# Nanobody mutations at the surface of a bacterial PIN domain protein

A strand-borne phenylalanine marked the site on the target, a bacterial PIN domain-containing protein, with a proline-bearing loop and a charged helix nearby. All binding effects and structures described here were predicted computationally, not measured.

Target sequence: MSYLLDTHVFLWALSNPDRIRSEIRALILNPLYPVFISAISAVEISIKQTLGKLQAPNNLEQEIEKRGFQTLALEYRHGARLRHLPNHHQDPFDRLLLAQALEESLTLITHDKKLTSYSAKVLLT

Starting nanobody: QVQLQESGGGLVQPGGSLRLSCAASGTISKYSTLGWYRQAPGKERELVASITSGDRAGYAESVEGRFTISRDNVKNTLYLQMNSLKPEDTAMYYCRDFRTRSWGQGTQVTVSS

The predicted pose of the binder on its target:
Amino acid sequence: MSYLLDTHVFLWALSNPDRIRSEIRALILNPLYPVFISAISAVEISIKQTLGKLQAPNNLEQEIEKRGFQTLALEYRHGARLRHLPNHHQDPFDRLLLAQALEESLTLITHDKKLTSYSAKVLLT
Amino acid sequence: QVQLQESGGGLVQPGGSLRLSCAASGTISKYSTLGWYRQAPGKERELVASITSGDRAGYAESVEGRFTISRDNVKNTLYLQMNSLKPEDTAMYYCRDFRTRSWGQGTQVTVSS
């Protein structure tokens, strides 16, 4: 089973791990379960920090490595899948993360309860 | 463009040891998580060991204490040391680079009296 963290869960893993449910925290700490961090999260963090909406460390790639997470590149097919997702009221970054998770057969870990309605491959924390 | 080639499989007696190698045709990123999977006949491919870029290893419960995963980033090689082998370890063993999502072709391990 392989996982993709949404951006907020990734930031919690870095700074506030107790905000992640304990059973989910155990999964992402176990090296047997690959955990991915999307390039989309780097984009979201950069944009939202510039707007004053989010705080994050400057050395994200080093923080990813330190935790044994794996980077996941954005490809054209991830963006293309976005056109086929229902519900246009969701955050575009979350929608693209979901599209990427579906395309790559990853389980998306998110705090956003609304995303669970799109797929059984969404794990709420 | 990394291509992976497993080697080191073979026939061994129960209790024996083997060391599998996975060689890459190009450079494996030092940031990649690497893993060994196995697939027995009629079963799904399962992850048995993984190693992060920081050399933190994880093992399936069925192999923990008997298998050791390691990597050599200079040689672009992933290893699996398999000790105390059992008949249930009989399978085709595959390596994988999680960053590129590449597979190798596999190497057969057969544990039989």

Numbering is sequential along each chain, not by an antibody scheme. Each design mutated the nanobody and was compared with the baseline, the best design up to that point.

## CDR2 and CDR3 around the target's proline loop

Gly54Leu added a side chain at a CDR2 position with no steady target contact. Its predicted effect on binding was neutral, and it was not retained. Leu54 lay against target Glu65 and Lys66, but nanobody Arg56 left target Pro31, possibly offsetting the gain.

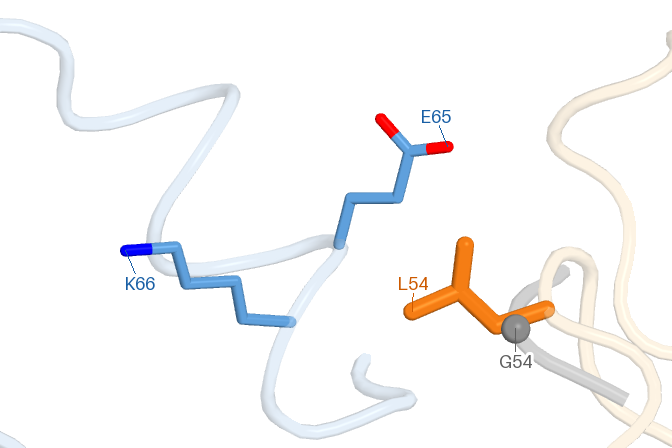
Gly54Leu beside target Glu65 and Lys66, with the old side chain gray, the new one orange and target residues blue. In every panel, a dashed line is a polar contact in that particular model; the text counts only contacts that most of the models share.

Phe98Leu replaced a CDR3 ring that rested on target Pro34. Predicted affinity decreased. No reliable pose emerged, though leucine plausibly covered this surface less well.

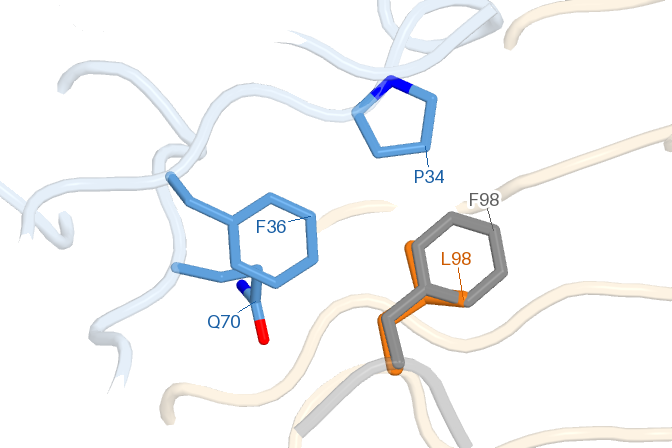
Phe98Leu with target Pro34, Phe36 and Gln70.

Gly58Glu altered a CDR2 residue that grazed target Pro31 and Leu32. In the model, this was a large loss for binding. The complex could not be placed confidently; a carboxylate may have been costly beside these nonpolar residues.

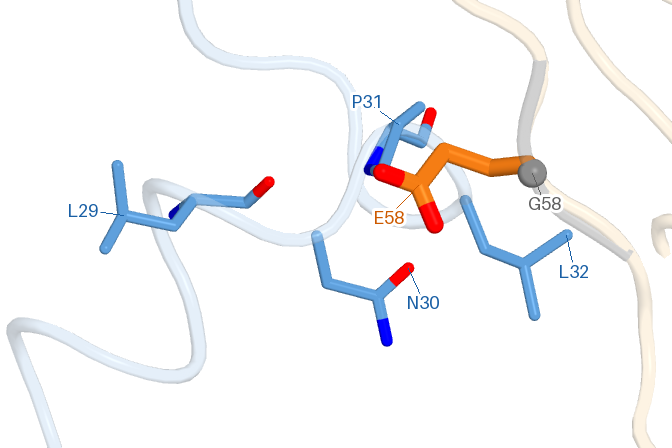
Gly58Glu laid onto the earlier pose, near target Pro31 and Leu32.

Phe98Tyr added a hydroxyl to the ring on target Pro34. The predicted effect was strongly favorable, and this design became the baseline. Tyr98 also reached target Phe36 and Gln70, and that broader coverage probably helped.

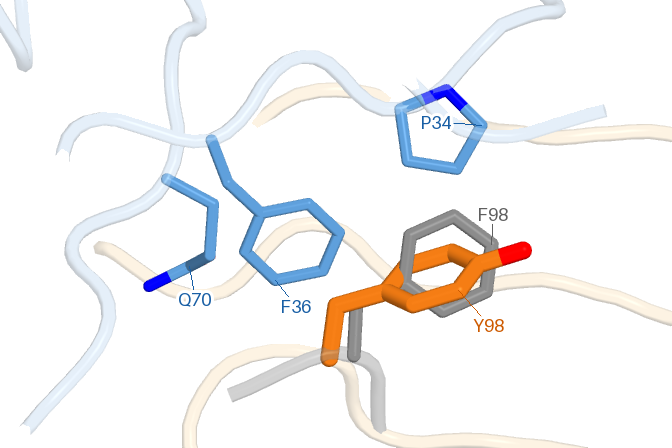
Phe98Tyr with target Pro34, Phe36 and Gln70.

## The flanking helix, loop and strand

Tyr31Asn, Ser50Ala and Ser53Arg were combined. Tyr31 in CDR1 had rested on target Glu65, Ser53 had brushed it, and Ser50 had packed against target Leu32 and hydrogen-bonded to its backbone. Predicted affinity fell sharply. Arg53 met Glu65, but Asn31 and Ala50 made only glancing contacts, and either loss could have contributed.

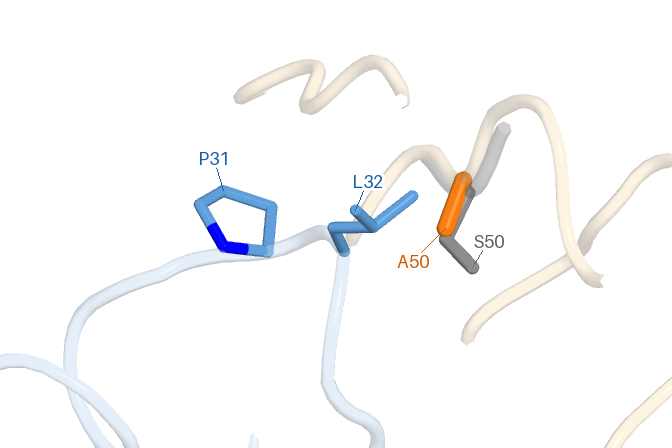
Ser50Ala beside target Pro31 and Leu32.

Ser50Asn and Gly58Asn changed the serine bonded to target Leu32 and the glycine skimming target Asn30 to Leu32. The pair was a major predicted loss for binding. Without a dependable pose, crowding against the loop remained conjecture.

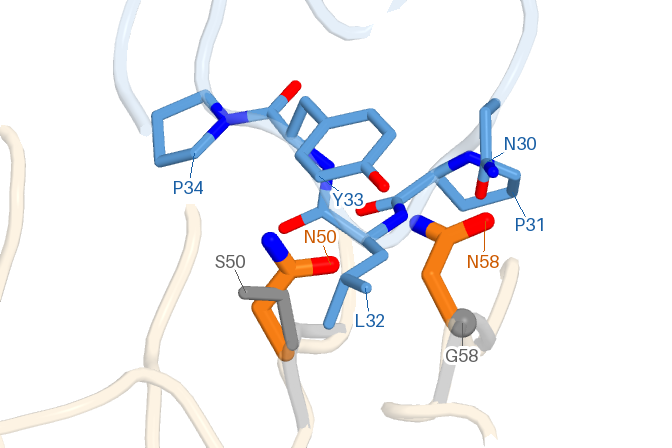
Gly58Asn and Ser50Asn laid onto the earlier pose, along target Asn30 to Pro34.

Thr33Gly and Tyr98Leu replaced a threonine whose backbone bonded to target Gln70 and the tyrosine spanning target Pro34, Phe36 and Gln70. The computed effect was detrimental. Gly33 kept the backbone bond, whereas Leu98 touched only Pro34. Shorter reach fit the earlier leucine result, although glycine's flexibility may also have mattered.

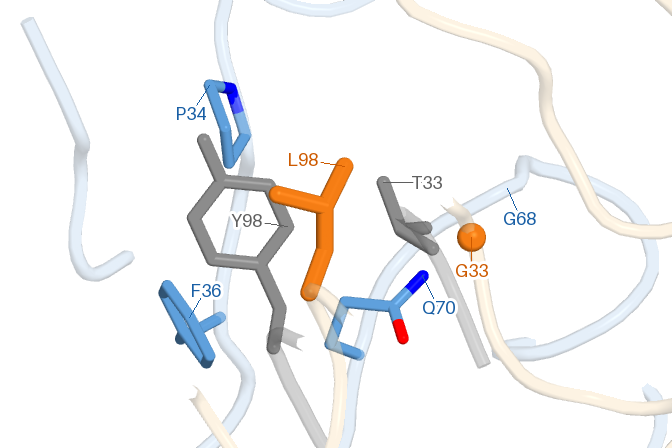
Tyr98Leu and Thr33Gly with target Pro34, Phe36, Gly68 and Gln70.

Tyr31Lys and Gly54Leu changed the ring on target Glu65 and the glycine lacking steady contact. Predicted affinity increased, and both were carried forward. Lys31 formed salt bridges with target Glu61 and Glu65, while Leu54 settled on target Arg67 and Gly68. Because Gly54Leu alone had been neutral, charge pairing was the likelier cause, though the leucine now sat differently.

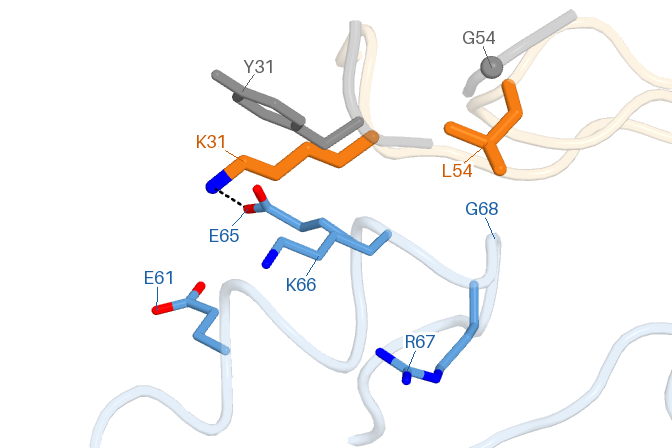
Tyr31Lys and Gly54Leu with target Glu61 and Glu65 to Gly68.

Arg99Asn shortened a CDR3 side chain lying against target Gln70. It made little difference to modelled binding, and the baseline stood. Asn99 hydrogen-bonded to Gln70, apparently an even exchange.

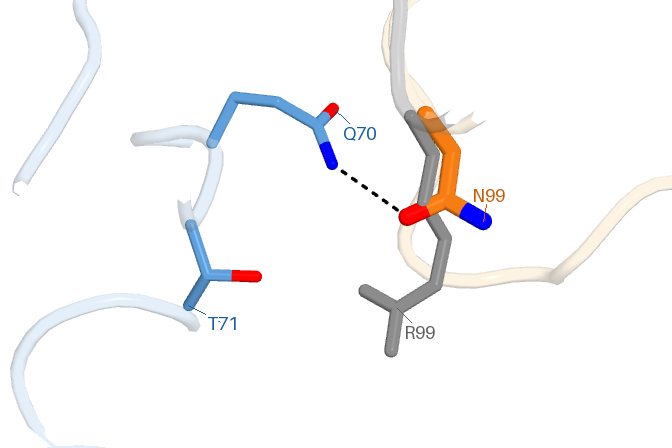
Arg99Asn beside target Gln70 and Thr71.

Leu54Tyr, Gly58Tyr and Arg99Gly replaced residues that respectively met target Arg67 and Gly68, grazed target Pro31 and Leu32, and lay on target Gln70. The predicted effect was neutral, and none was kept. The pose shifted: Tyr54 engaged target Gln62, Glu65 and Lys66, Tyr58 covered Pro31, and nanobody Ser50 lost Leu32. Bulk at position 58 was thus tolerable here, perhaps through that movement.

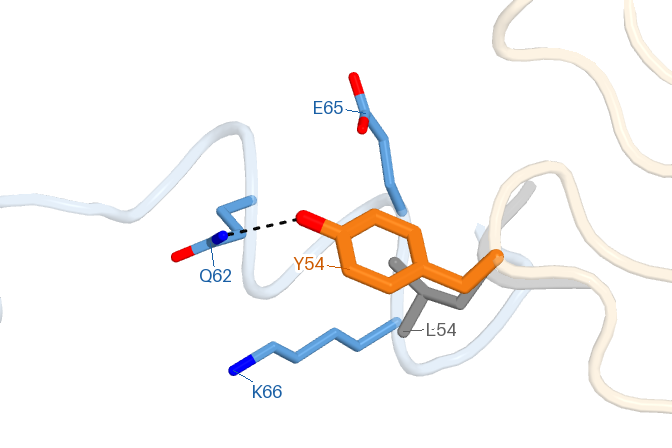
Leu54Tyr with target Gln62, Glu65 and Lys66, the old nanobody laid onto the new pose.

## The nanobody face opposite target Leu32

Ser50Pro and Arg99Asn altered the serine bonded to target Leu32 and the arginine on target Gln70. Predicted affinity dropped steeply. Pro50 still touched Leu32 but made no hydrogen bond, and nanobody Tyr98 lost target Phe36. Since Arg99Asn alone was neutral, the proline was the probable cause, perhaps by distorting the backbone.

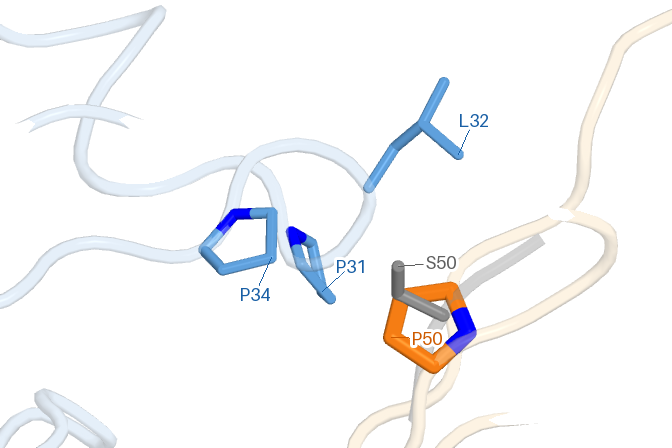
Ser50Pro with target Pro31, Leu32 and Pro34.

Ser50Thr and Ser53Tyr enlarged the serine on target Leu32 and the one grazing target Glu65 and Gly68. Together they were a predicted loss for binding. Thr50 preserved the serine's contacts and Tyr53 met Glu65, but nanobody Thr52 left target Pro31 and Arg101 left target Leu72. The added bulk may have unsettled the fit.

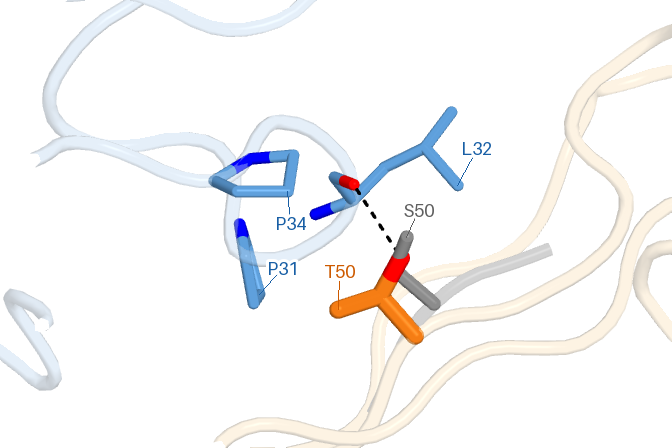
Ser50Thr near target Pro31, Leu32 and Pro34.

Ser50Thr was next paired with Tyr98Phe, which changed the ring on target Pro34 and Phe36. The computed effect was neutral, leaving the baseline unchanged. Thr50 bonded to the backbone of target Pro31 and Leu32, and Phe98 retained Pro34 and Phe36. The tyrosine hydroxyl seemed dispensable here, and Tyr53 looked the likelier liability in the preceding design.

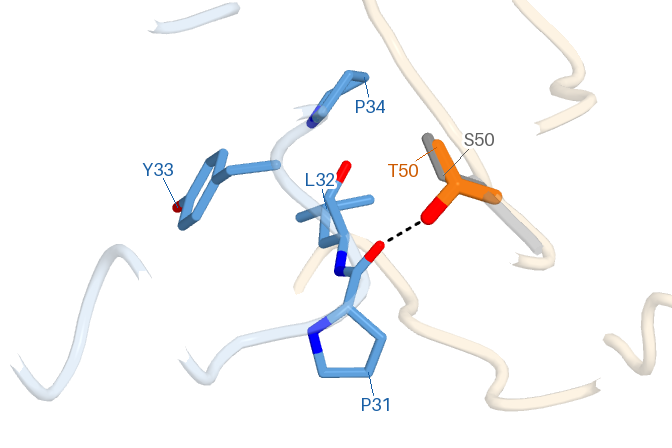
Ser50Thr along target Pro31 to Pro34.

## The CDRs across target Pro31, Pro34 and Phe36

Thr52Asn, Arg56Asp and Tyr98Asn replaced two residues on target Pro31 and the ring on target Pro34 and Phe36. Predicted affinity increased, making this the baseline. Asn52 moved to target Gly68, while Asp56 and Asn98 kept their predecessors' partners. Nanobody Thr33 gained Pro34, and Arg101 gained Phe36 and a bond to target Glu104's backbone while leaving the like-charged target Arg77. No mutation could be credited alone, but position 98 evidently did not need a ring.

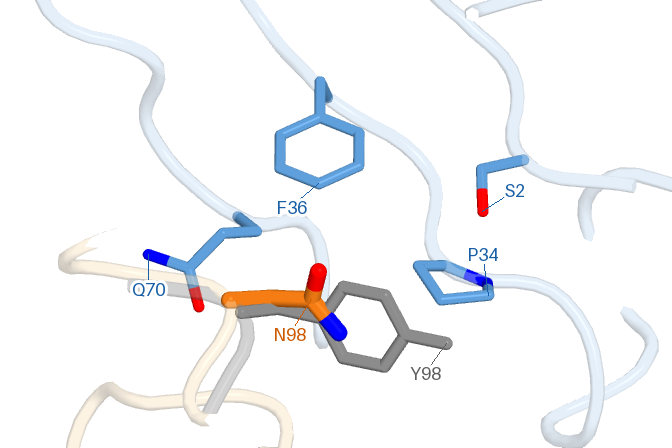
Tyr98Asn with target Ser2, Pro34, Phe36 and Gln70.

Thr33Ser and Asn98Asp altered the threonine on target Pro34 and Gln70 and the asparagine on target Pro34 and Phe36. The modelled result was a large loss for binding. Both kept those partners, but nanobody Arg101 left Phe36 and Lys31 packed less against target Glu65. Placing a charge on a nonpolar patch was a plausible, unisolated cause.

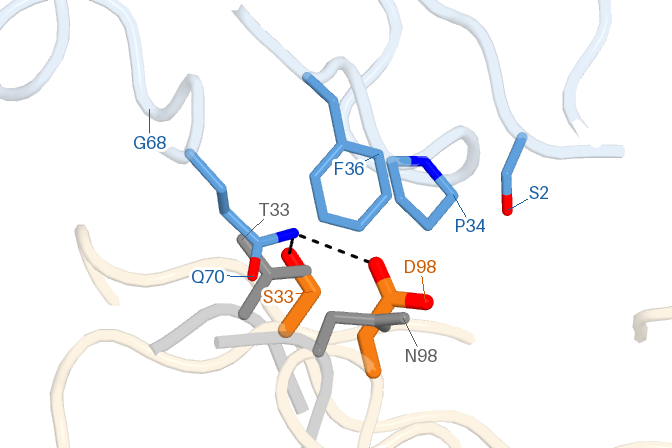
Asn98Asp and Thr33Ser with target Pro34, Phe36, Gly68 and Gln70.

Lys31Tyr, Thr33Ala and Asn52Thr changed the residues contacting, respectively, target Glu65, target Pro34 and Gln70, and target Gly68. The predicted effect was detrimental. In a shifted pose, Tyr31 met target Gln62, Glu65 and Lys66, and Thr52 met target Pro31, Lys66 and Arg67. These probably failed to replace the lysine's salt bridge and position 33's hold on Pro34 and Gln70.

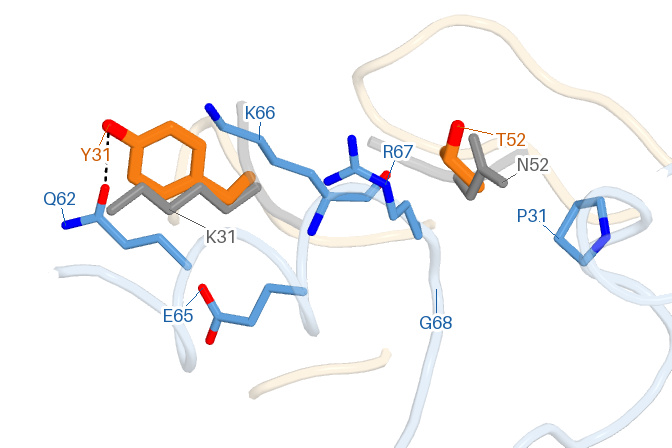
Lys31Tyr and Asn52Thr with target Pro31, Gln62 and Glu65 to Gly68, the old nanobody laid onto the new pose.

## The interface as a whole

The best design carried Tyr31Lys, Thr52Asn, Gly54Leu, Arg56Asp and Phe98Asn relative to the start. Its predicted binding was far better, and its interface was modelled confidently.

Final nanobody: QVQLQESGGGLVQPGGSLRLSCAASGTISKKSTLGWYRQAPGKERELVASINSLDDAGYAESVEGRFTISRDNVKNTLYLQMNSLKPEDTAMYYCRDNRTRSWGQGTQVTVSS

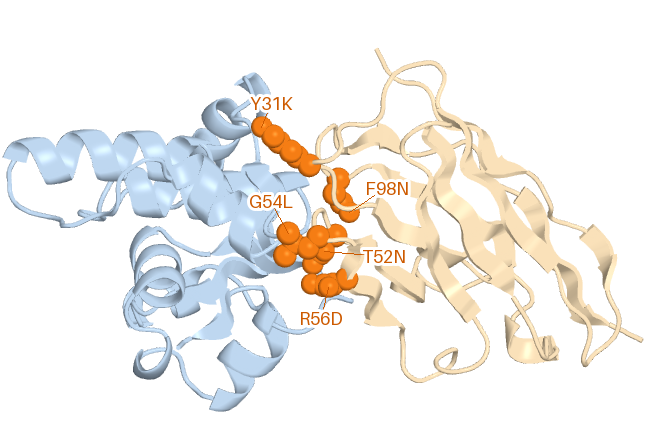
The final complex, with the target pale blue, the nanobody pale orange and side chains differing from the start as orange spheres.

The predictions favored a nonpolar center with charge pairs at its edges. Target Pro34 and Phe36 were best met by an uncharged residue at nanobody position 98 that reached both, whether aromatic or asparagine, with Thr33 alongside bonding through its backbone to target Gln70. Lys31 and Arg101 supplied positive partners for target Glu65 and Glu104. A small hydroxyl-bearing residue at position 50 suited target Leu32, while positions 54 and 99 tolerated varied side chains. The predictions argued against leucine at 98, glutamate at 58 and proline at 50 and, less certainly, against aspartate at 98 or bulk at 53.